# Minibinder variants against beta-hydroxyacyl-ACP dehydratase

The target is a beta-hydroxyacyl-ACP dehydratase from Gammaproteobacteria, an enzyme of bacterial fatty acid synthesis. Its binding site combines a helix carrying several acidic side chains, a neighbouring stretch of strand with hydrophobic ones, and nearby loops.

Target sequence, which may be one domain of the protein: MTVWCKTAEPFANDHPCLAGHFPGNPIVPGTLILDRVIELLEHHLTEFSINEIITAKFMQPLLPEQGFKLRAEVKPGQISFECVVDDQTITAGKLAYIESGSNL

The binder is a 63-residue minibinder that meets this site with side chains from four strands.

Starting binder sequence: LHYEDEVPVEVRYRRRGNVSTATLFFRLKNGEEPAYAVVLRIEEVGGRRIPELRFLPVSELNQ

Co-folded model of the target and the binder:
């Protein structure tokens, strides 16, 4: 069982995915948070390829100026994760993965 | 933007080659079925990640 803590850099206010989400009140899209989580995990766990989001829950919005800490637990075939801002979990979920070099 | 109205009822993820697609499905306030989706498509080209974010009714997704 492995727990990873990594700090994600804030999304820039001019990030192309923030345009239109939402005018006058920019909020980081949940899909973008998930993409960042997967990117961070695959860079850190180079032998794993994440191929499915099993669940995702968004408890609080993430604002463009806010970074988050990523915590993850690796289990057989599954990674549980939490995105944390100021000691509060804002996003949590479970991902499926395959290992590099394993049969599909 | 009321956070409770933005909680997704379903998430999908698919990776094919150099493209990944994540889709969150949402219901409208007081709705019981998904009404709209937010779709993020990422294409990786030469180590760069090219995002495209779309907001569309569920009725406009390919079935």
């Amino acid at each position: 069982m492995t727990v990873w803590c990594k700090t994600a850099e804030p999304f820039a206010n001019d990030h192309p995915c923030l345009a239109g989400h939402f005018p006058g009140n920019p909020i980081v899209p949940g899909t973008l948070i998930l993409d960042r989580v997967i990117e961070l995990l695959e860079h850190h766990l180079t032998e794993f390829s994440i191929n499915e989001i099993i669940t995702a829950k968004f408890m609080q919005p993430l604002l463009p100026e806010q970074g988050f800490k990523l915590r993850a637990e690796v289990k057989p075939g599954q990674i549980s994760f939490e995105c944390v801002v100021d000691d509060q979990t804002i996003t949590a979920g479970k991902l499926a993965y395959i290992e590099s070099g394993s049969n599909l | 933007l009321h956070y409770e109205d933005e909680v997704p009822v379903e998430v999908r993820y698919r990776r094919r080659g150099n493209v990944s697609t994540a889709t969150l499905f949402f219901r409208l306030k007081n709705g019981e079925e998904p009404a709209y989706a937010v779709v993020l498509r990422i294409e990786e080209v030469g180590g760069r990640r090219i995002p495209e974010l779309r907001f569309l009714p569920v009725s406009e997704l390919n079935q």

Nothing here is measured in a lab: the structures are computed, and each effect is judged from the predicted interface. Every round makes one substitution in the working design, meaning the best variant up to that point.

## Round 1: Leu24Ile

Binder Leu24, on the second strand, rests against target Gly30, Thr31 and Phe58. In this binder, Leu24Ile is predicted to leave binding essentially unaltered. Isoleucine touches the same three residues, as suits a side chain of the same size and hydrophobic character. The working design keeps leucine.

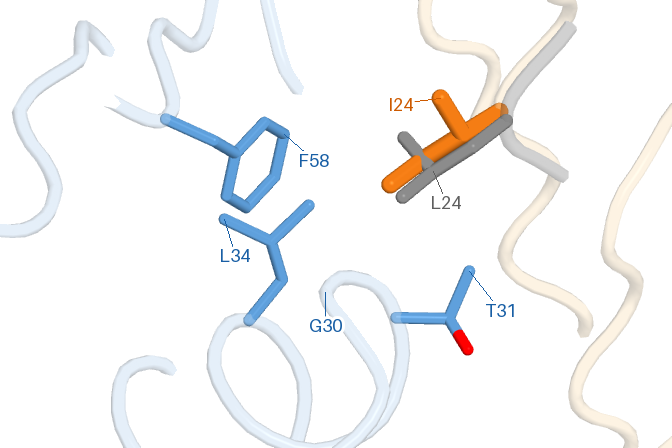
Binder Leu24Ile, with the old side chain in gray, the new one in orange, and target Gly30, Thr31, Leu34 and Phe58 in blue. Throughout, dashed lines are the polar contacts of just the one model drawn; some don't hold up in repeat predictions, and the text doesn't count them.

## Round 2: Leu24Lys

The same leucine, beside target Gly30, Thr31 and Phe58, now becomes a positively charged lysine. The modelled complex is likely about as tight as with the working design, which stays unchanged. Lysine holds on to Phe58 alone. Binder Val9 replaces Pro8 against that ring and forms a backbone hydrogen bond with target Ala56, while binder Val11 reaches target Leu34. These gains may offset the losses.

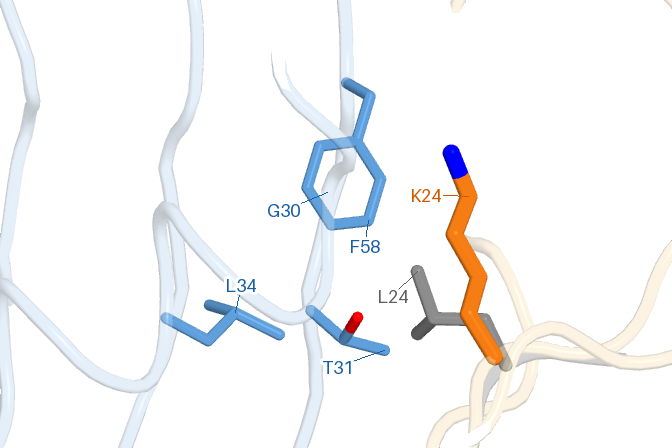
Binder Leu24Lys beside target Gly30, Thr31, Leu34 and Phe58.

## Round 3: Leu24Pro

Proline takes the place of the leucine facing target Gly30, Thr31 and Phe58. All told, the Leu24Pro variant is predicted to bind far more weakly and is dropped. It cannot be placed reliably on the target, so there are no contacts to interpret. Proline lacks a backbone amide hydrogen and restricts backbone angles, so it probably disrupts the strand.

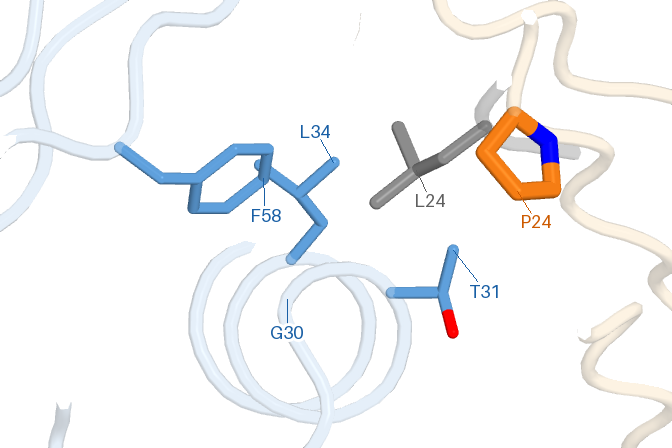
Binder Leu24Pro, shown with target Gly30, Thr31, Leu34 and Phe58.

## Round 4: Ala22Ile

Binder Ala22, also on the second strand, only grazes target Thr31. The prediction for Ala22Ile is an improvement, and it enters the working design. Isoleucine contacts target Thr31, Leu34, Asp35 and Ile53. In addition, binder Tyr13 reaches target Ile50, and binder Val38 meets target Thr31. The larger side chain likely fills space that alanine leaves empty between the target's helix and strand.

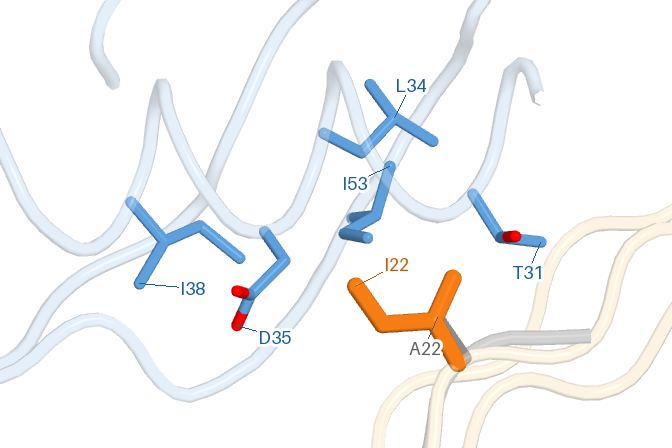
Binder Ala22Ile among target Thr31, Leu34, Asp35, Ile38 and Ile53.

## Round 5: Glu6Leu

On the first strand, binder Glu6 makes only marginal contact with target Phe58. In this binder, Glu6Leu boosts predicted binding and is carried forward alongside Ile22. Leucine settles against target Phe22, which also gains contacts from binder Tyr3 and Phe55. Binder Leu53 picks up target His21, although binder Leu24 loses target Thr31. A nonpolar side chain probably suits the Phe22 ring better than a carboxylate and helps a hydrophobic cluster form around it.

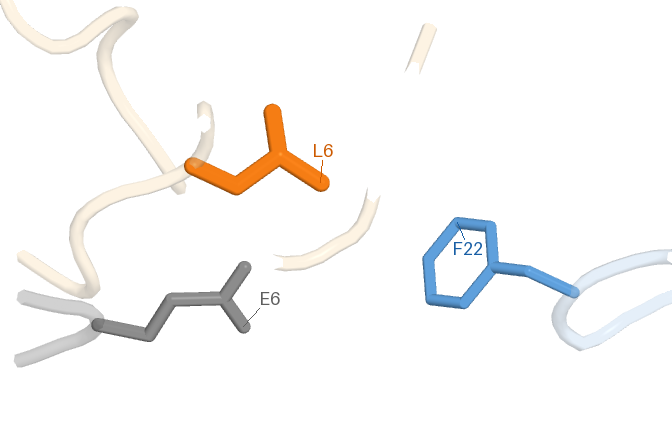
Binder Glu6Leu near target Phe22, with the old binder laid onto the new pose.

## Round 6: Arg49Met

Binder Arg49, on the fourth strand, forms salt bridges with target Asp35 and Glu39 and lies against the latter. The complex bearing Arg49Met is predicted to be far looser than with the working design, so arginine stays. Methionine finds no lasting contact with the target. It is long but uncharged, which points to the lost pairing with the two acids as the likely cause.

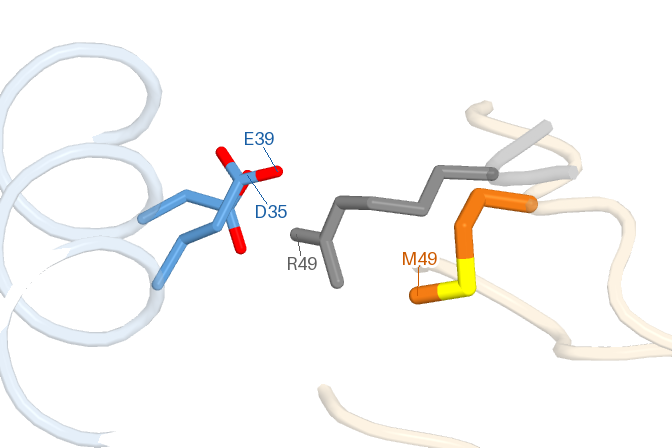
Binder Arg49Met opposite target Asp35 and Glu39.

## Round 7: Pro8Gln

Binder Pro8 sits on the first strand against target Phe58. All told, the Pro8Gln variant is expected to bind no differently, and proline is retained. Glutamine still touches Phe58 and adds a hydrogen bond to the backbone of target Ala56. Binder Tyr3 hydrogen-bonds to target His21 and binder Leu24 regains target Thr31, but binder Phe55 leaves target Phe22. The new hydrogen bonds may do little more than replace bonds to water.

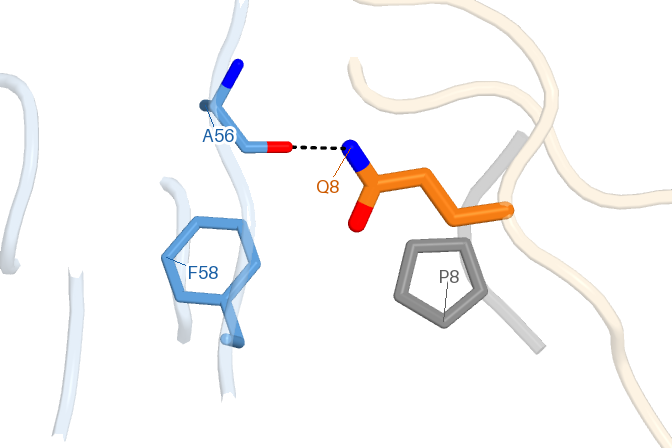
Binder Pro8Gln next to target Ala56 and Phe58.

## Round 8: Tyr3Phe

Binder Tyr3 lies in a loop and leans on target Phe22 and Ile27. In summary, Tyr3Phe is computed to be a neutral change and is not adopted. Phenylalanine keeps both contacts, suggesting that the tyrosine hydroxyl contributes little.

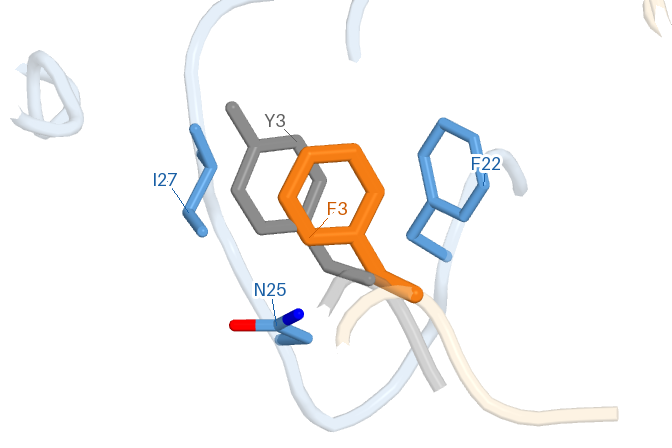
Binder Tyr3Phe with target Phe22, Asn25 and Ile27.

## Round 9: Arg49Lys

Lysine replaces the binder arginine that pairs with target Asp35 and Glu39. In this binder, Arg49Lys makes no clear difference to predicted binding, and arginine remains. Lysine forms both salt bridges, though it loses the close packing against Glu39. Set beside the methionine result, this suggests that a positive charge within reach of the acids matters more than the group that carries it.

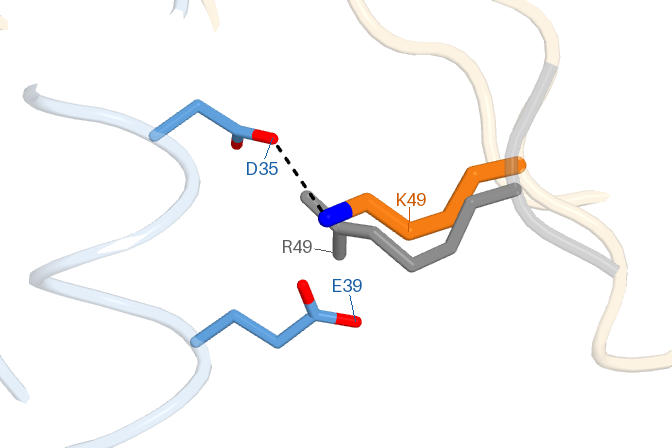
Binder Arg49Lys facing target Asp35 and Glu39.

## Round 10: Leu53Met

Binder Leu53, on the fourth strand, covers target Cys17, His21 and Pro29. The modelled complex with Leu53Met is likely no tighter or looser than with the working design, so leucine is kept. Methionine touches the same three residues, and its flexible nonpolar chain seems to serve this patch equally well.

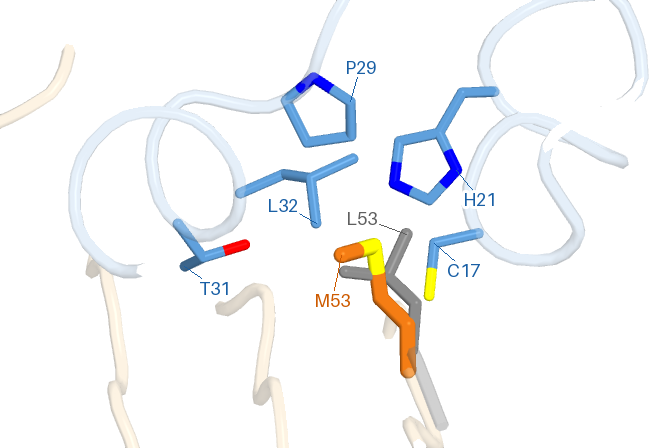
Binder Leu53Met amid target Cys17, His21, Pro29, Thr31 and Leu32.

## Round 11: Leu24Val

Binder Leu24, which now contacts target Gly30 and Phe58, is shortened to valine. Overall, the variant is predicted to bind the target about as well and is not carried forward. Valine keeps Phe58 and trades Gly30 for Thr31, while binder Val11 gains target Ala56. Valine is well suited to strands, and the exact side-chain shape appears to matter little here.

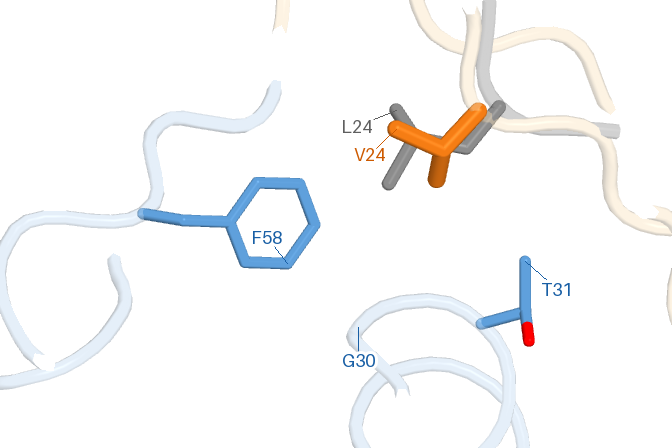
Binder Leu24Val alongside target Gly30, Thr31 and Phe58.

## Round 12: Tyr13Asn

From the first strand, binder Tyr13 spreads across target Ile38, Ile50, Asn51, Glu52 and Ile53. Tyr13Asn amounts to a predicted setback, and tyrosine stays. Asparagine retains target Glu52 and Ile53 and hydrogen-bonds to the latter's backbone, but loses the other contacts. The new bond apparently cannot make up for the surface that the ring covers.

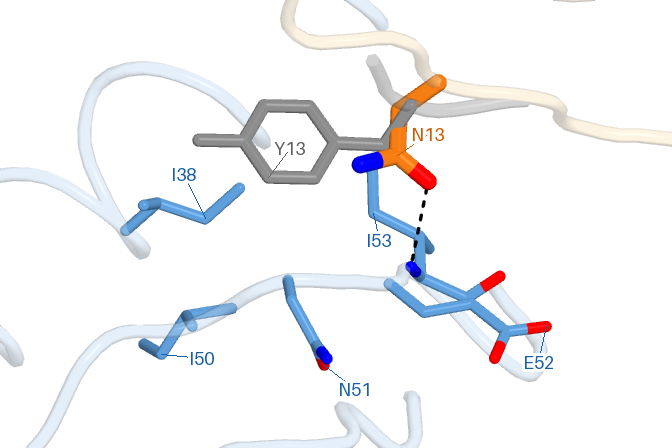
Binder Tyr13Asn with target Ile38, Ile50, Asn51, Glu52 and Ile53.

## Round 13: Ile22Tyr

Binder Ile22 nestles among target Thr31, Leu34, Asp35 and Ile53. In this binder, Ile22Tyr does not appreciably alter computed binding, so isoleucine is retained. Tyrosine keeps those partners, adds target Ile38 and hydrogen-bonds to Asp35. However, binder Leu40 loses target Asp35 and binder Leu53 loses target His21. There seems to be room for a ring, with gains and losses roughly cancelling.

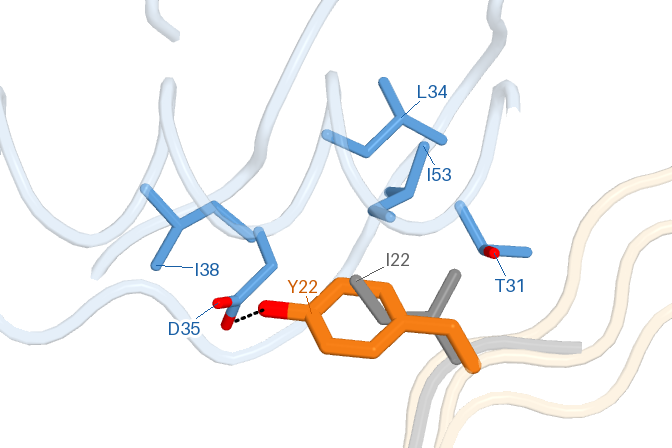
Binder Ile22Tyr among target Thr31, Leu34, Asp35, Ile38 and Ile53.

## Round 14: Arg49Thr

Binder Arg49, the salt-bridge partner of target Asp35 and Glu39, becomes threonine. The resulting complex is predicted to be looser than with the working design, and the substitution is set aside. Threonine makes no consistent contact with the target. Like methionine, it lacks the charge that probably anchors this position to the acidic helix.

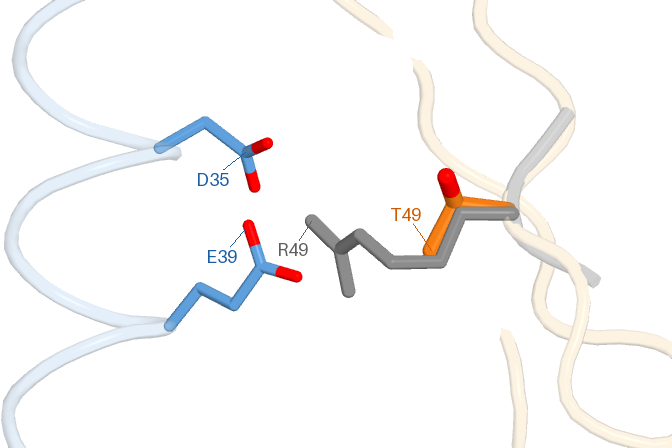
Binder Arg49Thr across from target Asp35 and Glu39.

## Round 15: Tyr3Glu

Glutamate replaces the binder loop tyrosine that touches target Phe22 and Ile27. All told, the Tyr3Glu variant is expected to bind much as the working design does, and tyrosine remains. Glutamate keeps both contacts, although binder Leu24, Leu53 and Phe55 part from target Gly30, His21 and Phe22, respectively. The contacts do not explain why these losses cost so little, but position 3 appears not to need a ring.

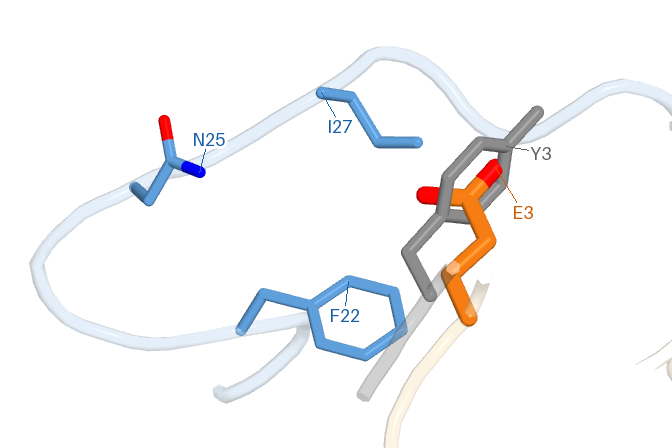
Binder Tyr3Glu near target Phe22, Asn25 and Ile27.

## Round 16: Tyr13Arg

Binder Tyr13, lying over target Ile38 and the stretch from Ile50 to Ile53, is exchanged for arginine. The computed result is a setback, so the working design is unchanged. Arginine reaches target Ile38 and Ile53 and hydrogen-bonds to the Ile50 backbone, but gives up Asn51 and Glu52. As with asparagine, a backbone hydrogen bond seems a poor trade for broad aromatic packing.

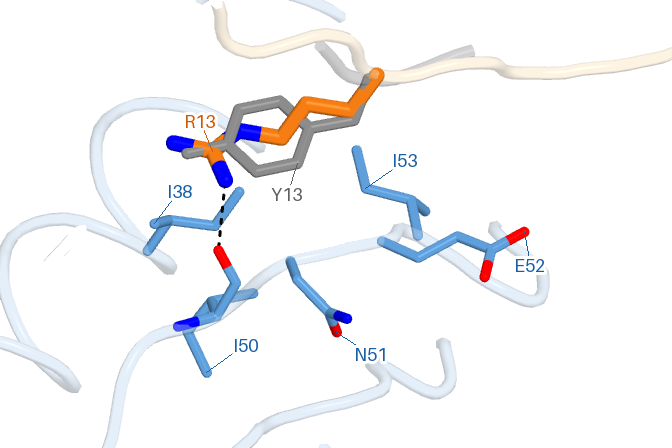
Binder Tyr13Arg beside target Ile38, Ile50, Asn51, Glu52 and Ile53.

## Round 17: Leu53Ile

Binder Leu53, in contact with target Cys17, His21 and Pro29, becomes its beta-branched isomer. In this binder, Leu53Ile leaves predicted binding about the same, and leucine stays. Isoleucine keeps Cys17 and Pro29 but not His21, while binder Tyr3 gains target Asn25. Nonpolar cover over Cys17 and Pro29, common to all three residues tried here, may be sufficient.

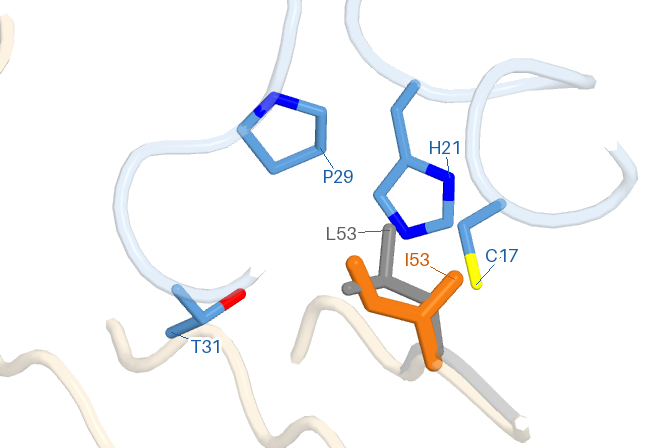
Binder Leu53Ile with target Cys17, His21, Pro29 and Thr31.

## Round 18: Val38Ser

Binder Val38, on the third strand, rests against target Thr31. The complex bearing Val38Ser is predicted to be tighter than with the working design, and serine is adopted. It forms a hydrogen bond with Thr31, and binder Tyr3 gains a contact with target Pro61. The small hydroxyl side chain probably gives Thr31 a polar partner that valine cannot supply.

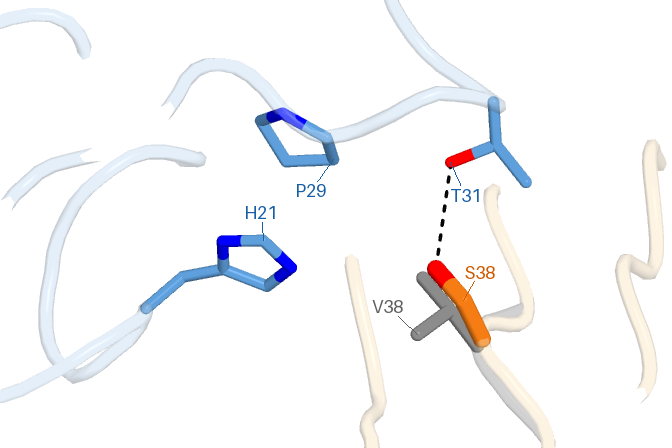
Binder Val38Ser next to target His21, Pro29 and Thr31.

## Glu6Leu, Ala22Ile and Val38Ser together

The best design overall carries Glu6Leu, Ala22Ile and Val38Ser. It is predicted to bind far better than the starting design, and its interface is modelled with confidence.

Final binder sequence: LHYEDLVPVEVRYRRRGNVSTITLFFRLKNGEEPAYASVLRIEEVGGRRIPELRFLPVSELNQ

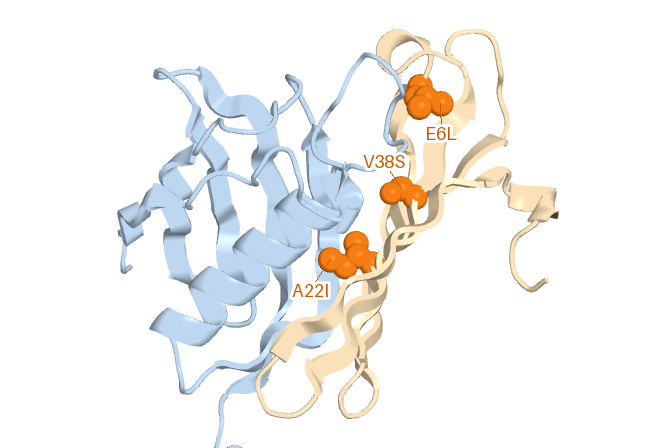
The whole final complex, with the target in pale blue, the binder in pale orange, and the Glu6Leu, Ala22Ile and Val38Ser side chains as orange spheres.

## What this target wants from a binder

The predictions favor a long, positively charged side chain at binder position 49, either arginine or lysine, to pair with target Asp35 and Glu39. Between the target's helix and strand they favor bulk: tyrosine at binder position 13, and isoleucine or tyrosine at 22. They also prefer leucine to glutamate at binder position 6, against target Phe22, and serine to valine at 38, as a hydrogen-bond partner for target Thr31.

Binder positions 3, 8 and 53 tolerate the alternatives tried, though only nonpolar ones are sampled at 53, and position 24 accepts isoleucine, valine and even lysine. Binder Arg15 forms a salt bridge with target Glu42 and a hydrogen bond with target Ser49, while binder Val11, Leu40, Ile42, Pro51 and Phe55 add packing. None of these last residues is varied, so their importance is untested.

The predictions argue against proline at binder position 24, against removing the charge at 49, and against trading the ring at 13 for asparagine or arginine, even when the exchange brings a new hydrogen bond.